# A minibinder against an Asp23 family protein

The binder covers a surface where strands of the target run beside a helix. Valines, leucines and a proline make much of this patch hydrophobic, while charged side chains and exposed backbone offer polar partners. The target is an Asp23 family protein from Pseudonocardiaceae, possibly a single domain of it.

Target sequence: MTAPLADTVAEAVLAHPAVHRLDPGPFGALASYLPGRRVEGVRAAGPGEPVEIGVVLKLGGPVPEVVADLRARVREVAGDVPVDVTVTDVVLAGDD

Starting binder, 73 residues: QPFGDFTPRELAHLMAAFPRFVERARESGNQEAFNAAAEFLADMRGAIREFPDPDDFSPEEREAFEKFERYAQ

Structure prediction before any mutation:
């Protein structure tokens, strides 16, 4: 069985070294709702539909370049769709 | 310009996060972190000036941009 698109997007985003974590936003609204669970920080309804991610980034490289990389990673798994990247916070590298 | 692919909503979220980022960089004493914050500030100021029609912004987004500009002076 193939993982839901939201799970695949979440995995691709979390693999980026500049991503500290996915973030559902201040009211938790940015999420995908699946049977019995939700994927926080990803809105991905299905193939061909726009995707939104919410992320906390680590301070490192230029933010616009990081976001461009994230859009590209999402498109590799979700297709050539609009991708919105909501950066909710930026933290220092090593701030765990 | 570096934020050319960003929507007004995406920029507003970055601008809301920017003061916290600057504060963390300042408290760290890390010159590299502070330099990164300064470069980010300069890029954001350029993006705001070059972003499309101000009517594309919601009232909340416009308020965030105005607060960011005052903070960044």
């Amino acid at each position: 069985m193939t993982a839901p698109l939201a799970d695949t997007v979440a995995e691709a985003v979390l693999a980026h070294p500049a991503v500290h974590r996915l973030d559902p936003g201040p009211f938790g609204a940015l999420a995908s709702y699946l049977p019995g669970r939700r994927v926080e920080g990803v809105r991905a309804a299905g193939p061909g539909e726009p995707v939104e991610i919410g992320v906390v980034l680590k301070l490192g490289g230029p933010v616009p370049e990081v976001v461009a990389d994230l859009r590209a990673r999402v498109r590799e798994v979700a297709g050539d769709v609009p991708v919105d990247v909501t950066v909710t916070d930026v933290v220092l590298a090593g701030d765990d | 310009q570096p934020f050319g692919d960003f929507t007004p909503r995406e920029l507003a979220h970055l601008m809301a996060a920017f003061p916290r980022f600057v504060e963390r960089a300042r408290e760290s004493g890390n010159q590299e972190a502070f330099n990164a914050a300064a470069e980010f500030l300069a890029d954001m100021r350029g993006a705001i000036r070059e972003f499309p029609d101000p009517d594309d912004f919601s009232p909340e987004e416009r308020e965030a941009f105005e607060k960011f500009e005052r903070y960044a002076q």

The binder meets the target with its N-terminal loop and first two helices. The loop lies over target P64, V67 and R71, helix 1 follows target D84 to V90, and helix 2 reaches target L59 and V63.

Nothing here is measured in a lab: structures and outcomes alike are computed. Each candidate carries mutations in the binder and is compared with the template, the best design up to that point.

## 1. F6H+R20F

With F6H+R20F, predicted affinity decreases. In the template, loop residue F6 packs against target P64 and V67, and R20 in helix 1 hydrogen-bonds to the backbone of target T88. Histidine is more polar than phenylalanine, and phenylalanine cannot donate arginine's hydrogen bond, so either mutation could be responsible. The candidate has no reliable pose from which to read new contacts.

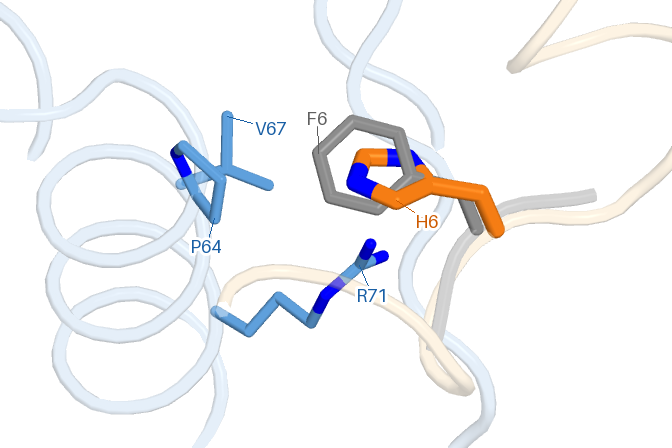
F6H near target P64, V67 and R71, with the variant laid onto the earlier pose; in the close-ups, old side chains are gray, new ones orange and target residues blue. Only one of the repeated predictions is pictured each time, with dashes for its possible hydrogen bonds; the text goes by what most predictions agree on, which may be fewer bonds.

## 2. F40L

F40L improves predicted binding and becomes the template. This helix 2 position rests on target V63 both before and after. Elsewhere, binder D5 gains a salt bridge to target R71, and binder R24 now touches target V91. The smaller leucine may let the binder settle more comfortably while keeping the contact hydrophobic.

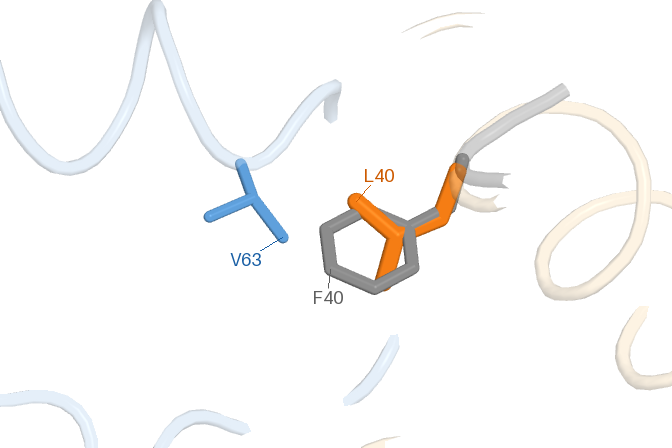
F40L beside target V63.

## 3. D5W+L40E

Predicted binding is reduced by D5W+L40E. Tryptophan in the loop keeps the backbone hydrogen bond to target R71 and leans on P64, but gives up the salt bridge. E40 still touches target V63, bonds to its backbone and reaches L59. A charge among these hydrophobic residues is probably costly to strip of water, though the two mutations cannot be judged separately.

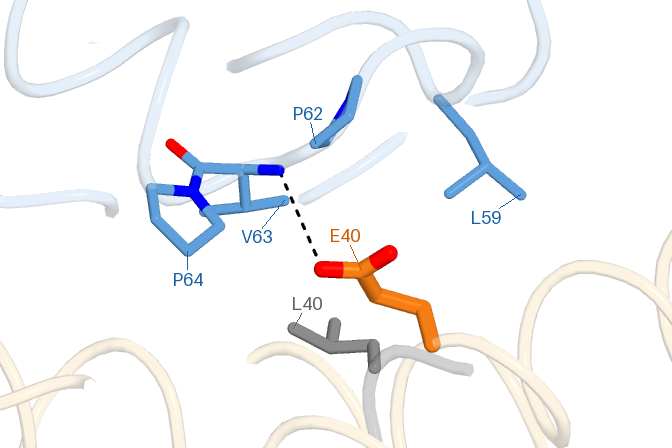
L40E among target L59, P62, V63 and P64.

## 4. E10Q+A17L

For E10Q+A17L, predicted affinity decreases. E10 in helix 1 forms a salt bridge with target R71 and a hydrogen bond to the V85 backbone, whereas Q10 only grazes V85 and T86. L17 sits more fully on target T88 and D89 than alanine does, yet binder H13 loses target T86 and binder L14 loses V63 and V87. The missing charge, the added bulk or both may lift the helix.

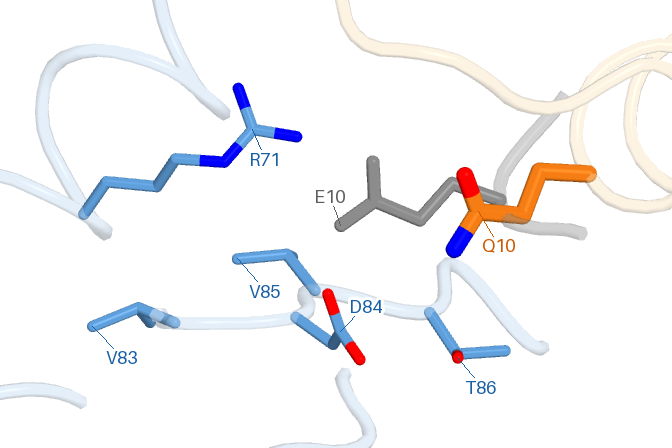
E10Q with target R71 and V83 to T86.

## 5. R24L

R24L leaves predicted binding essentially unchanged, so the template stays. Arginine at this helix 1 position pairs with target D89, hydrogen-bonds to the V90 backbone and touches V91. Leucine lies against V90, V91 and L92, and this hydrophobic packing may make up for the lost polar bonds.

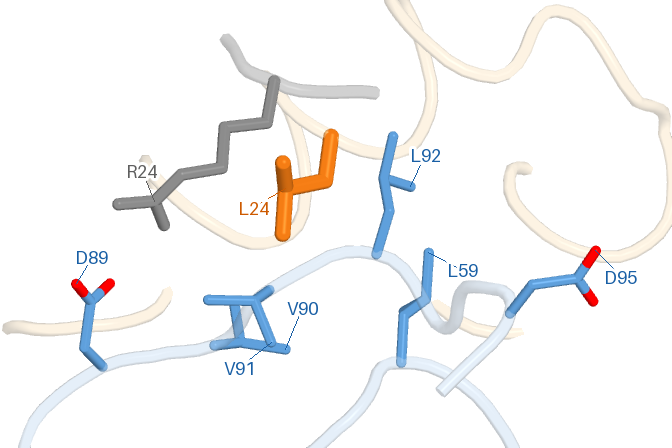
R24L with target L59, D89 to L92 and D95.

## 6. F3V

Predicted affinity increases with F3V, which is carried forward. F3 in the loop packs against target P64, while valine makes no lasting contact. Binder F6 now reaches target V63, A17 meets D89 and F21 meets V91, although the P2 contact with P64 and the R24 contact with V91 disappear. Removing the ring may allow neighbouring parts of the binder to seat better.

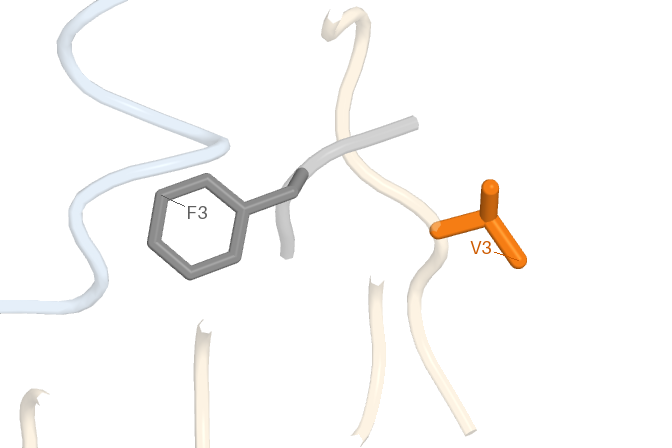
F3V, with the old binder laid onto the new pose and no target residue close enough to draw.

## 7. R20Q

R20Q reduces predicted binding. The hydrogen bond from helix 1 to the target T88 backbone is lost, and glutamine merely brushes D89. Binder D5 and R9 also lose their hydrogen bonds to target R71 and T86. Glutamine can donate such a bond, but probably lacks the reach of arginine here.

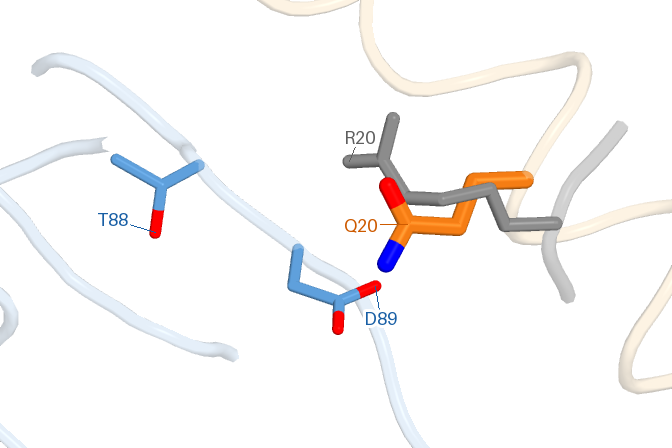
R20Q beside target T88 and D89.

## 8. R24Q

Under R24Q, predicted affinity decreases. Glutamine retains the hydrogen bond to the target V90 backbone but cannot form the salt bridge with D89, and binder A17, E32 and L40 each lose some packing. Together with R24L, this suggests that the position needs either a positive charge or good hydrophobic contact, and glutamine supplies neither.

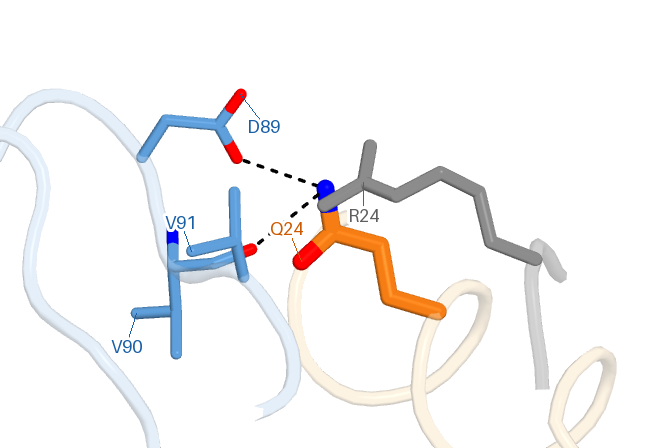
R24Q next to target D89, V90 and V91.

## 9. A36G

A36G sharply reduces predicted binding. The methyl group of A36 in helix 2 sits against target L59, which glycine scarcely reaches. Helix 1 suffers too, with binder R9, A17 and F21 losing contacts to target T86, D89 and V91. The methyl probably fills a snug space, and glycine may also loosen the helix.

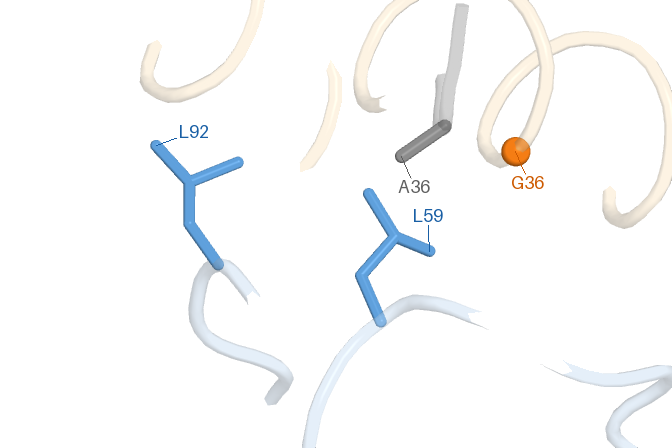
A36G with target L59 and L92.

## 10. E10Q+D43E

Predicted affinity decreases steeply with E10Q+D43E. In the template, E10 holds target R71 and the V85 backbone, while D43 in helix 2 hydrogen-bonds to the target V63 backbone and touches P64. The candidate's pose is too uncertain to interpret. Both candidates containing E10Q do worse, which points to the salt bridge, but neither isolates it, and the longer E43 may also fit poorly.

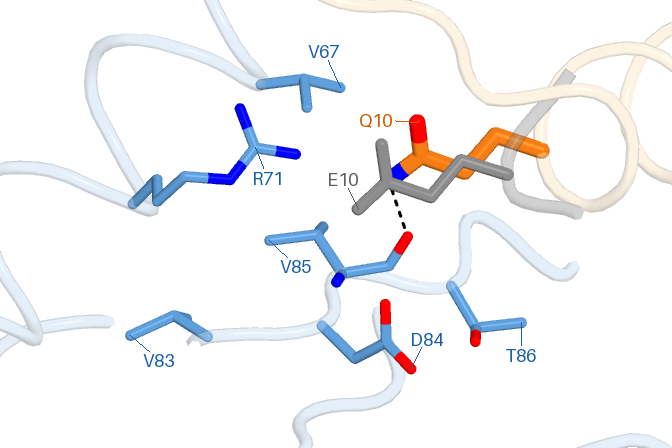
E10Q with target V67, R71 and V83 to T86.

## 11. A33G

With A33G, predicted binding is about the same, and the template is kept. A33 in helix 2 touches target L92, and glycine all but loses that contact. Unlike A36 a turn away, this alanine appears to make a dispensable, peripheral contact.

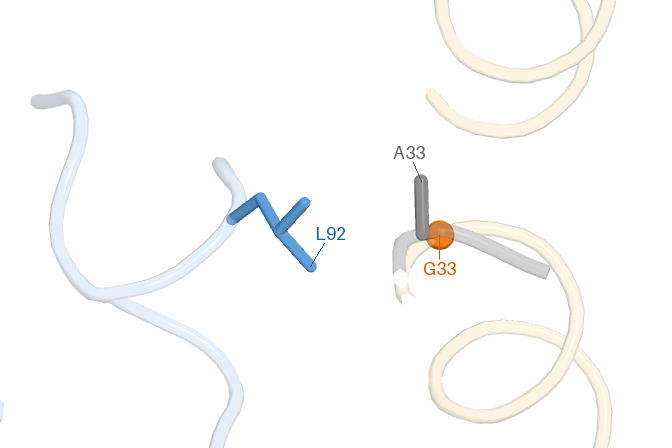
A33G beside target L92.

## 12. F6L+L14S

F6L+L14S greatly reduces predicted binding. In the template, loop residue F6 covers target V63, P64 and V67, and L14 in helix 1 rests on V63 and V87. No dependable pose emerges for the candidate. Both mutations shrink side chains over the same hydrophobic patch and serine adds polarity, a plausible cause that cannot be assigned to either alone.

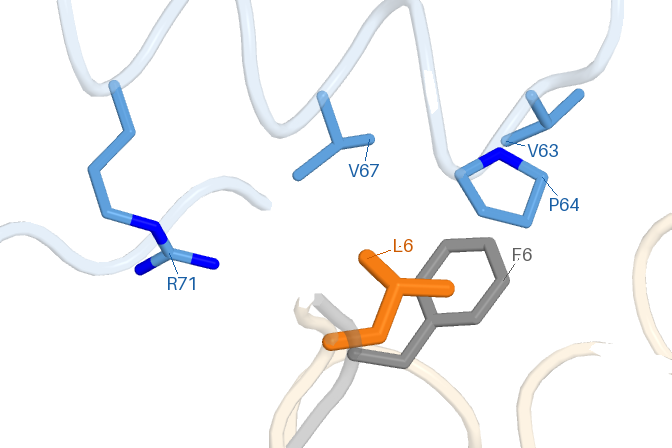
F6L with target V63, P64, V67 and R71.

## 13. Q1S+D5K

Predicted binding is improved by Q1S+D5K, and this candidate becomes the template. Position 1 has no stable target contact in either form. Position 5 keeps its backbone hydrogen bond to target R71, which needs no particular side chain, and binder R9 gains a salt bridge with target D84. Added positive charge may suit this acidic target, but the gain belongs to the pair.

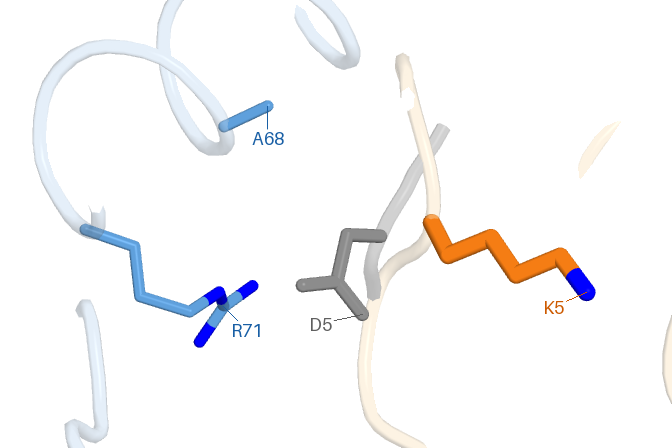
D5K near target A68 and R71.

## 14. R26E

With R26E, predicted affinity decreases. Neither side chain at this helix 1 position makes a lasting contact with the target, so the contacts do not explain the result. Longer-range repulsion from the acidic target or an effect on the binder's own fold is possible.

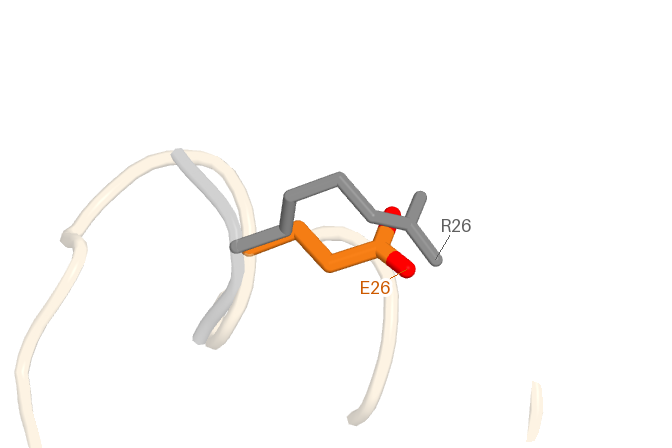
R26E, with no target residue close enough to draw.

## 15. L14M

Predicted binding is strongly reduced by L14M. Leucine in helix 1 spans target V63 and V87, whereas methionine touches only V87. Farther along, binder F21 loses target V91 and L92, and binder E32 also loses L92. Both side chains are hydrophobic, so leucine's branched shape seems to be what matters.

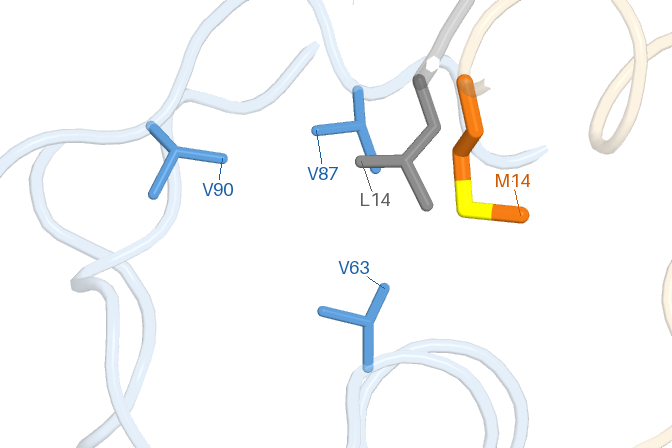
L14M among target V63, V87 and V90.

## 16. V3M

V3M leaves predicted binding about where it is and is not adopted. Valine in the loop only skims target A68, and methionine only skims R75. Neither seems to contribute much direct contact.

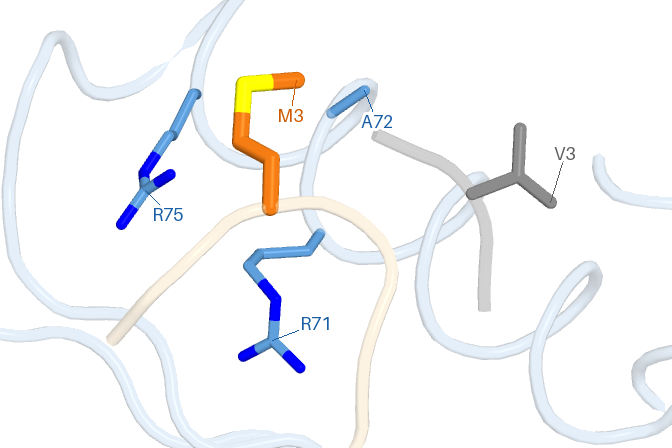
V3M near target R71, A72 and R75, with the old binder laid onto the new pose.

## 17. Q73N

Predicted binding is effectively unchanged by Q73N, and the template stands. This C-terminal residue has no persistent target contact as either amide, consistent with the lack of effect.

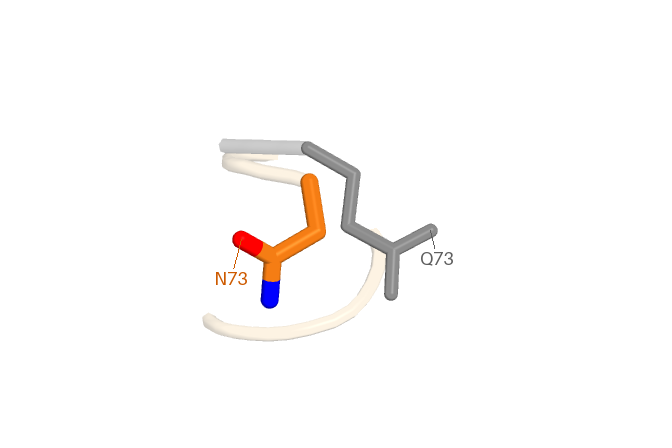
Q73N, with no target residue close enough to draw.

## 18. G4A

G4A makes no appreciable difference to predicted binding and is not kept. G4 in the loop lightly touches target P64, E65 and A68, while alanine has no regular contact. These glancing contacts appear to count for little.

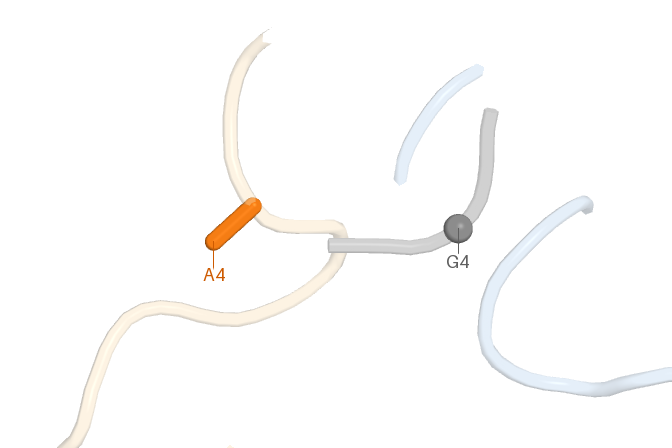
G4A, with the old binder laid onto the new pose and no target residue close enough to draw.

## The resulting design

The best design is candidate 13, carrying Q1S+F3V+D5K+F40L. Its predicted binding is much improved over the start, and its interface is modelled with confidence.

Final sequence: SPVGKFTPRELAHLMAAFPRFVERARESGNQEAFNAAAELLADMRGAIREFPDPDDFSPEEREAFEKFERYAQ

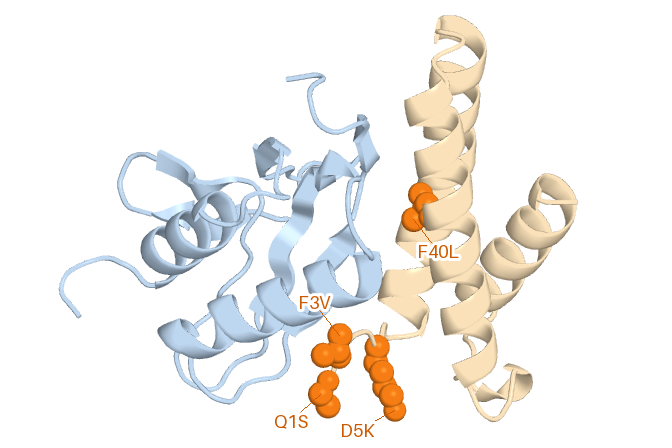
The final complex, with the target pale blue, the binder pale orange and side chains that differ from the start as orange spheres.

## What the target wants from a binder

The predictions favor closely fitted hydrophobic side chains over target L59, V63 and V87: leucine at binder position 14, alanine at 36, and leucine over phenylalanine at 40. Binder F6 and F21 extend this cover to target P64, V67 and V90 to L92, though F6 is only changed in pairs and F21 is untested.

Along the target strand, the predictions favor arginine at binder position 20 for the T88 backbone, and either arginine or leucine at 24. The best design also keeps binder R9 against target E52 and D84, E10 against R71, and D43 against the V63 backbone, although their individual contributions are not established.

Binder positions 4, 33 and 73 tolerate the small changes tried, and position 3 does better without its aromatic ring. The changes to avoid, by these predictions, are methionine at 14, glycine at 36, glutamine at 20 or 24, and glutamate at 26. Weaker evidence from paired mutations argues against removing the charge at 10 or adding one at 40.